# Minibinder variants against a Cytophagales YceI-like protein

The target was a lipid/polyisoprenoid-binding YceI-like domain-containing protein from Cytophagales.

Target sequence: MRVLIALILVLSHLVSSEKKLIIKEKTISVSGQTSLGSFKCDYLNQGFKDTLFINSAQSREPIVFDIPVHEFGCGNFLLNKDFRKTIKADEYPHAKVRVNNLQTKGKDYTCDVLVNIVGKRLHYKALHLSNGGKQLKGEIVINFDELGLEPPKKLGGLIKVEDKLALEIKLGF

Starting minibinder, 79 residues: DFDVKKELRELMGDKLFRKMKKVLKEGKKGINQNYVFLYQQYQLLEEEKNKLSREEMISKAKEFIEDLTDVVEYYEAQQ

The site on the target combined a helical stretch (Phe77, Leu78, Leu79, Lys81 and Asp82) with the loop residues Leu36 and Asn76 and a loop segment from Lys153 to Ile159. The binder faced it with helix 3, from Gln33 to Glu48, and helix 4, from Lys60 to Tyr74.

All structures and binding changes were computed rather than measured, reflecting how a structure prediction model rated each variant's interface. Each mutant was built on and compared with the baseline, the best design up to that point.

## Serine in place of Asp67

With serine in place of Asp67, on binder helix 4, predicted affinity was lower. The aspartate had rested against target Leu78 and formed salt bridges with target Lys81 and Lys154. Serine only grazed Leu78, and binder Val71 lost contact with target Phe77. Losing the bridges probably outweighed any relief from repulsion by nearby target Asp82.

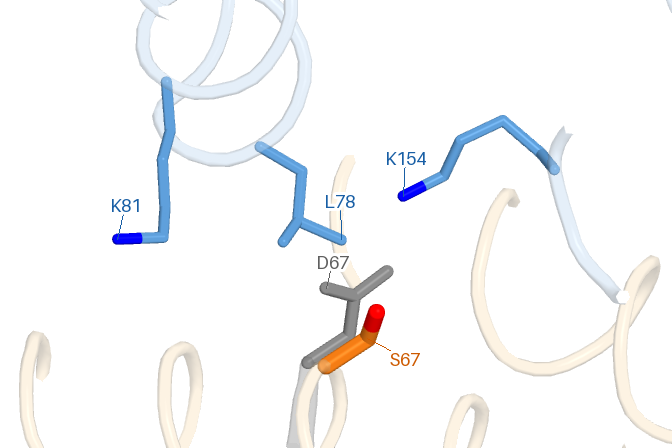
Serine (orange) in place of Asp67 (gray), with target Leu78, Lys81 and Lys154 in blue. Dashes in these pictures mark polar contacts in a single prediction; some don't hold up in repeat predictions, and the text doesn't count them.

## Histidine in place of Lys60

The mutant with histidine in place of Lys60 underperformed in silico. This helix 4 lysine had lain against target Leu155 and Leu158. Histidine kept those contacts and added target Gly156, while binder Val71 came away from target Phe77. A short, rigid ring may suit this loop less well than a flexible chain.

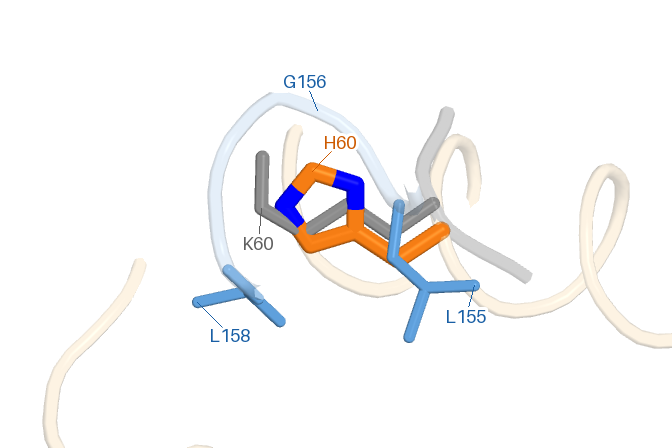
Histidine in place of Lys60, beside target Leu155, Gly156 and Leu158.

## Lysine in place of Asp67

Lysine in place of Asp67 had a strongly negative predicted effect. The binder could not be placed reliably, so there were no new contacts to read. The mutation put a positive charge where aspartate had paired with target Lys81 and Lys154, making repulsion a likely cause. Together with the serine mutant, this suggested that removing the negative charge was costly and reversing it costlier still.

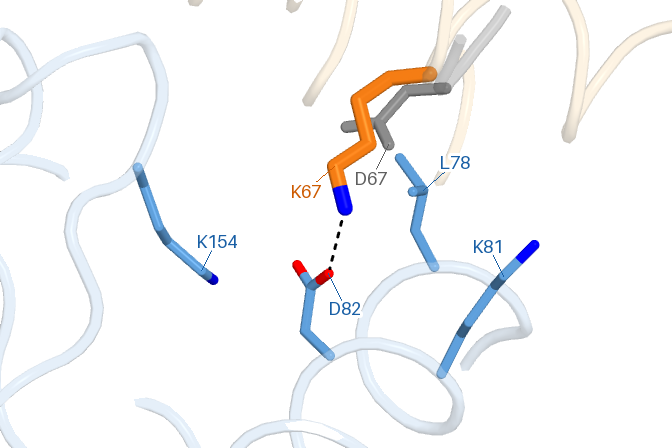
Lysine in place of Asp67, with target Leu78, Lys81, Asp82 and Lys154.

## Alanine in place of Leu44

Alanine in place of Leu44, on helix 3, was expected to give a much weaker binder. Leucine had nestled among target Leu155, Leu158 and Ile159, and the mutant yielded no trustworthy bound arrangement. Alanine's methyl group was presumably too small to cover this hydrophobic patch.

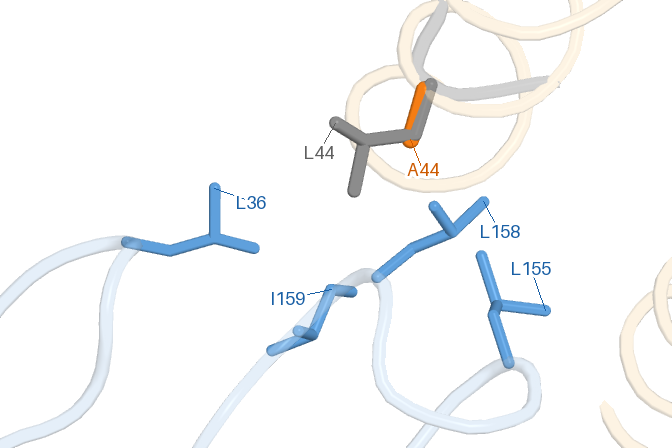
Alanine in place of Leu44, with target Leu36, Leu155, Leu158 and Ile159.

## Glutamate in place of Asp70

Predicted affinity was lower with glutamate in place of Asp70, on helix 4. Either acid touched target Phe77 and formed a salt bridge with target Lys81, and glutamate also leaned against that lysine. Binder Asp67 no longer sat close to target Asp82. These contacts did not explain the decline, though the extra methylene may have been awkward to accommodate.

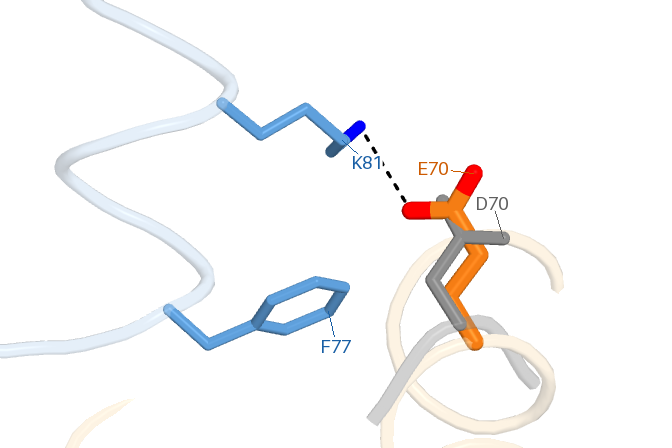
Glutamate in place of Asp70, next to target Phe77 and Lys81.

## Histidine in place of Leu52

The mutant with histidine in place of Leu52 outperformed the baseline in silico. This position lay in a binder loop at the edge of the interface, where old and new side chains alike only brushed target Leu158, so the contacts offered no explanation. His52 was carried forward in the new baseline.

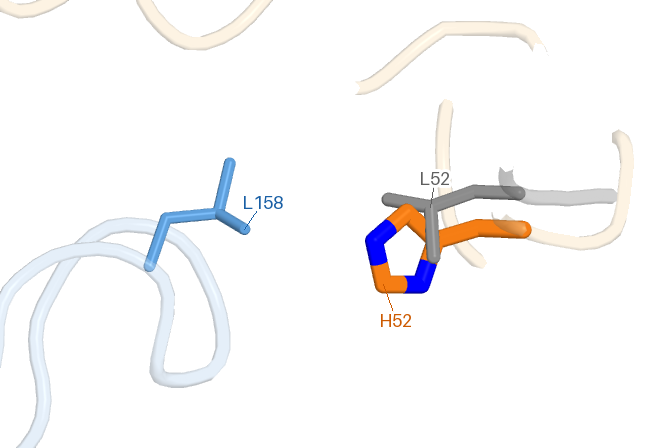
Histidine in place of Leu52, near target Leu158.

## Glutamine in place of Lys60

Glutamine in place of Lys60 had a negative predicted effect. In this baseline, the lysine hydrogen-bonded to the backbone of target Gly156. Glutamine stayed against target Leu155 and Leu158 but lacked that bond. Binder His52 settled against Leu158, while binder Leu44 and Val71 lost target Leu155 and Phe77, respectively. Since histidine had also fallen short, lysine's reach and charged tip probably mattered.

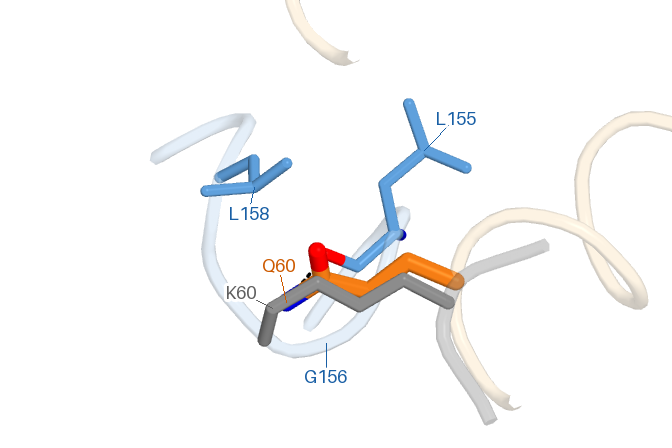
Glutamine in place of Lys60, with target Leu155, Gly156 and Leu158.

## Leucine in place of Gln40

Leucine in place of Gln40, on helix 3, left predicted affinity about the same. Both side chains touched target Leu36, and binder Lys60 gained a hydrogen bond to the backbone of target Leu155. Extra hydrophobicity at position 40 apparently added little, and the baseline kept glutamine.

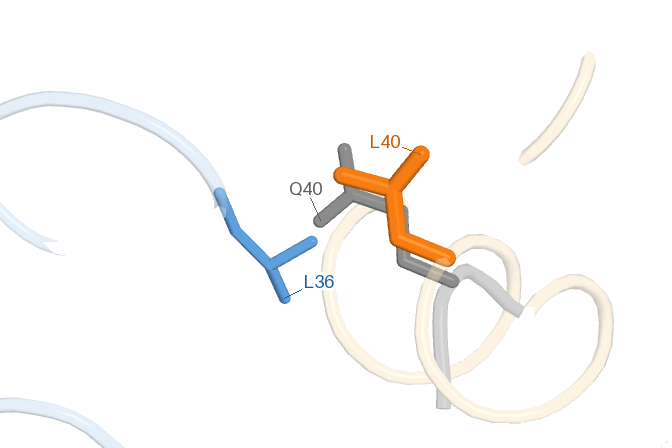
Leucine in place of Gln40, beside target Leu36.

## Isoleucine in place of Glu48

With isoleucine in place of Glu48, on helix 3, predicted affinity was far lower. Contact with target Leu158 persisted, but the neighbours shifted: binder Leu44 lost target Leu155, and binder Lys60 switched its hydrogen bond from the backbone of target Gly156 to that of Leu155. The nonpolar, β-branched side chain may have disturbed the fit against this loop, although the contacts hardly accounted for so large a drop.

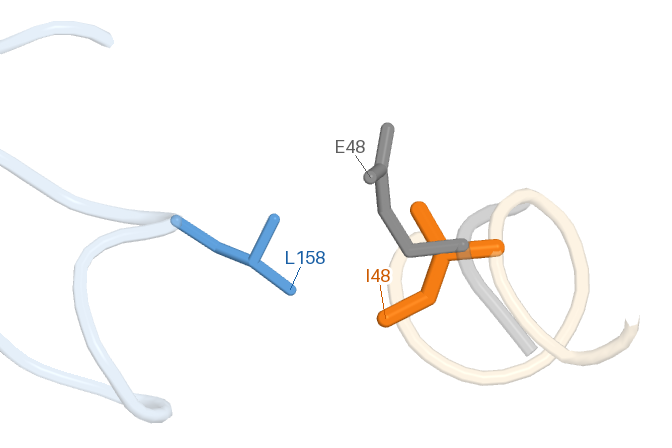
Isoleucine in place of Glu48, with target Leu158.

## Arginine in place of Gln41

Arginine in place of Gln41, on helix 3, was expected to make a weaker binder. Glutamine had touched only target Leu155, whereas arginine also reached target Leu78 and Ile159 and formed a salt bridge with target Asp82. Binder His52 also met target Leu158. However, target Lys154 traded its salt bridge with binder Asp67 for one with binder Glu63, and binder Phe37 and Gln40 lost target Leu78 and Leu36, respectively. The rearrangement seemed to cost more than the new contacts supplied.

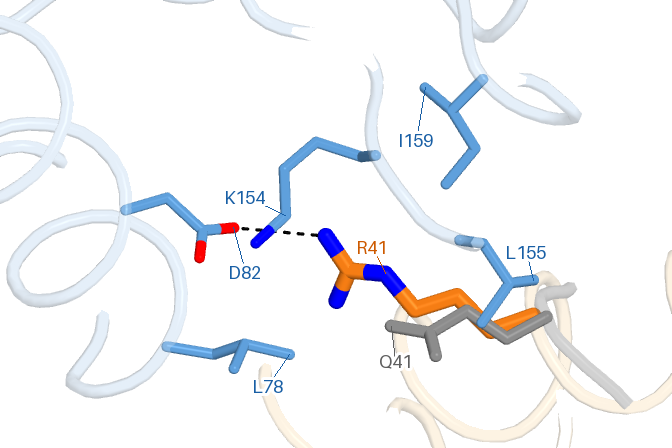
Arginine in place of Gln41, among target Leu78, Asp82, Lys154, Leu155 and Ile159.

## Tryptophan in place of Gln41

Tryptophan in place of Gln41 was expected to make a stronger binder. The indole kept target Leu155 and added target Leu78, Lys154 and Ile159, spanning the helical and loop parts of the site. Binder Gln40 lost target Leu36 and binder Leu44 lost Leu155, but binder Asp67 retained its salt bridges. A large, uncharged ring probably filled this space without upsetting the charge pairing as arginine had. Trp41 joined His52 in the baseline.

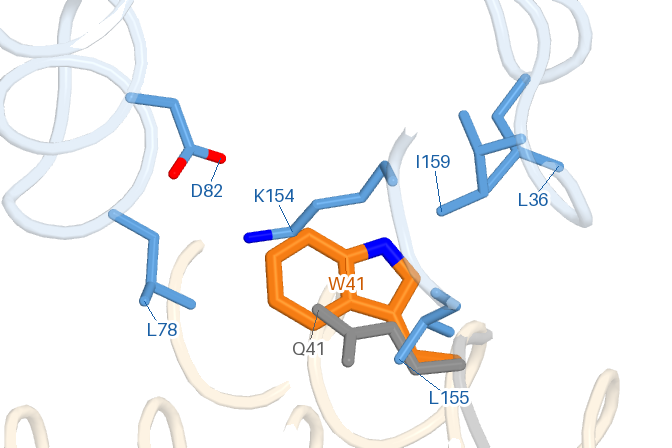
Tryptophan in place of Gln41, among target Leu36, Leu78, Asp82, Lys154, Leu155 and Ile159.

## Tyrosine in place of Glu63

The predicted effect of tyrosine in place of Glu63, on helix 4, was neutral. Glutamate had hydrogen-bonded to the backbone of target Leu155 and Gly156, while tyrosine simply lay against them. Binder Leu44 regained Leu155, and binder Asp70 pressed against target Lys81. Added packing may have offset the missing bonds, and the mutation was not kept.

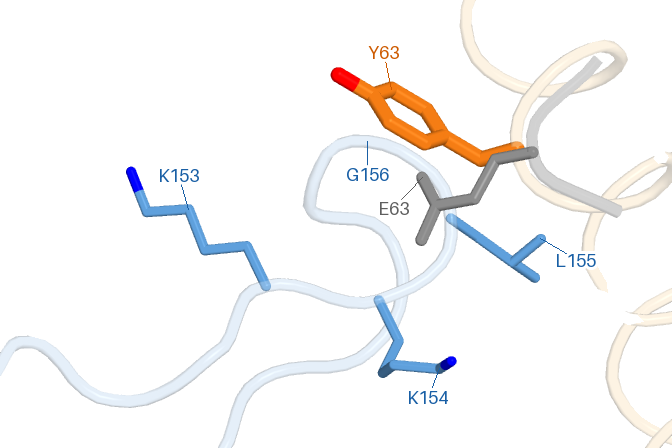
Tyrosine in place of Glu63, with target Lys153, Lys154, Leu155 and Gly156.

## Aspartate in place of Asn34

Predicted affinity was higher with aspartate in place of Asn34, on helix 3. Both residues touched target Asn76, Phe77 and Leu78 and hydrogen-bonded to the backbone of Phe77 and Leu78. With contacts unchanged, charge was the likely difference: the first turn of a helix exposes backbone NH groups, which pair well with a carboxylate. Asp34 entered the baseline alongside Trp41 and His52.

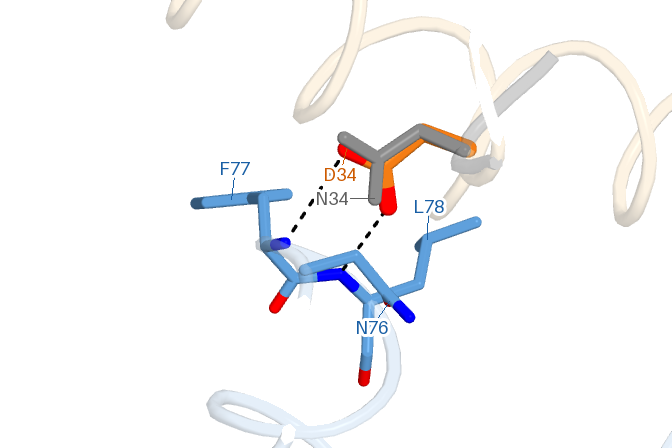
Aspartate in place of Asn34, beside target Asn76, Phe77 and Leu78.

## Methionine in place of Phe37

The mutant with methionine in place of Phe37 roughly matched the baseline in silico. By this stage, the helix 3 phenylalanine lay against target Asn76, Leu78 and Leu79. Methionine kept the leucines but not Asn76, suggesting that hydrophobic cover mattered more than an aromatic ring. Phe37 stayed.

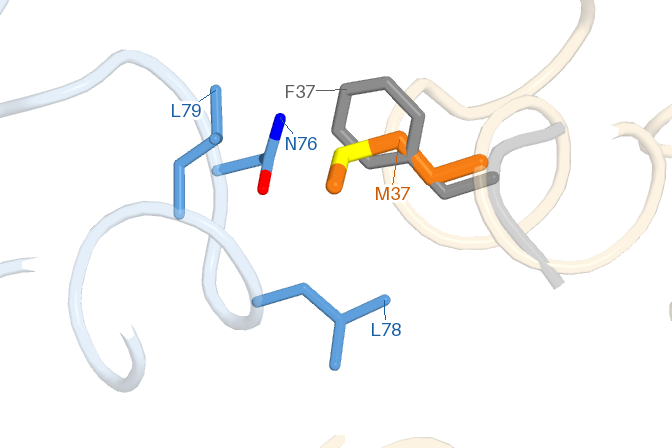
Methionine in place of Phe37, with target Asn76, Leu78 and Leu79.

## Leucine in place of Asp34

Leucine in place of Asp34 had a large negative predicted effect. Leucine still touched target Asn76, Phe77 and Leu78, but its side chain could not hydrogen-bond to their backbone. Binder Gln33 and Phe37 also lost Asn76, and binder Leu38 lost Leu78. The bonds made by asparagine or aspartate therefore appeared to anchor this end of helix 3.

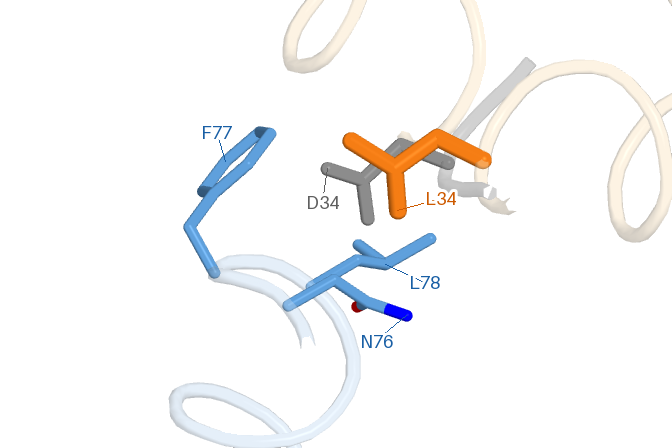
Leucine in place of Asp34, beside target Asn76, Phe77 and Leu78.

## Asparagine in place of Glu48

Predicted affinity was essentially unchanged with asparagine in place of Glu48. Contact with target Leu158 was preserved, and the baseline retained glutamate. A negative charge thus seemed dispensable here, pointing to shape or lost polarity as the trouble with isoleucine.

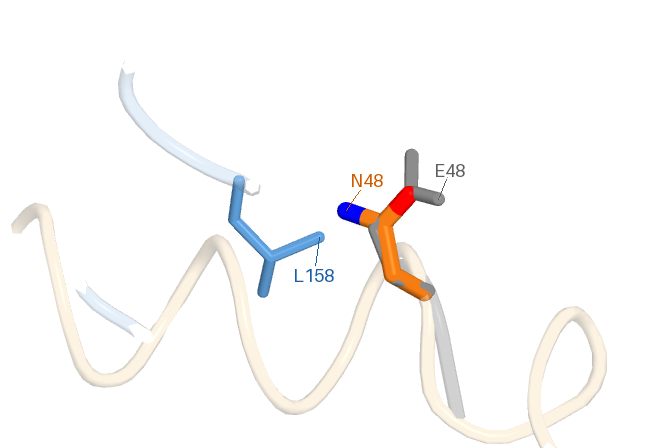
Asparagine in place of Glu48, with target Leu158.

## Leucine in place of Phe64

With leucine in place of Phe64, on helix 4, the design performed about as well as the baseline in silico. Either side chain only skimmed target Leu155, which probably explained the tolerance. The mutation was not carried forward.

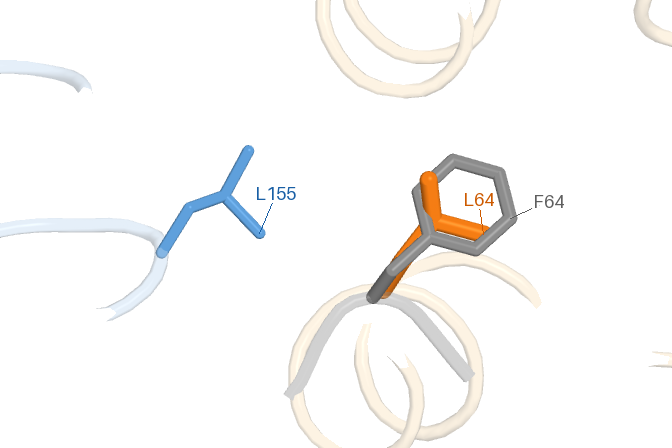
Leucine in place of Phe64, near target Leu155.

## The design with Asp34, Trp41 and His52

The best design overall carried aspartate in place of Asn34, tryptophan in place of Gln41 and histidine in place of Leu52. It far outperformed the starting design in silico, and its interface was predicted with confidence.

Final sequence: DFDVKKELRELMGDKLFRKMKKVLKEGKKGINQDYVFLYQWYQLLEEEKNKHSREEMISKAKEFIEDLTDVVEYYEAQQ

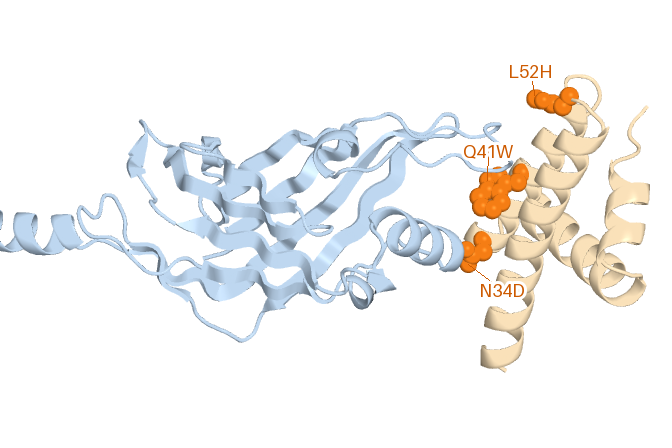
The whole final complex, with the target in pale blue, the binder in pale orange and the side chains that differ from the start as orange spheres.

## What this target wants from a binder

At the target helix, the predictions favored a small hydrogen-bond acceptor at binder position 34, preferably aspartate, facing the backbone of target Phe77 and Leu78. They also favored aspartate at binder position 67, between target Lys81 and Lys154, and aspartate over glutamate at 70. Binder Phe37, Leu38, Val71 and Tyr74 supplied the surrounding hydrophobic cover, with methionine serving about equally at 37.

At the target loop bearing Leu155, Leu158 and Ile159, the preferred binder residues were a large aromatic at 41, leucine at 44 and lysine at 60. Histidine was favored at 52 for unclear reasons, and positions 40, 63 and 64 tolerated the mutations tried.

The largest predicted penalties, and so the binder changes most worth avoiding, were a nonpolar residue at 34, a truncated side chain at 44, isoleucine at 48 and a positive charge at 67. Arginine at 41 was also disfavored, despite touching more of the target than glutamine had.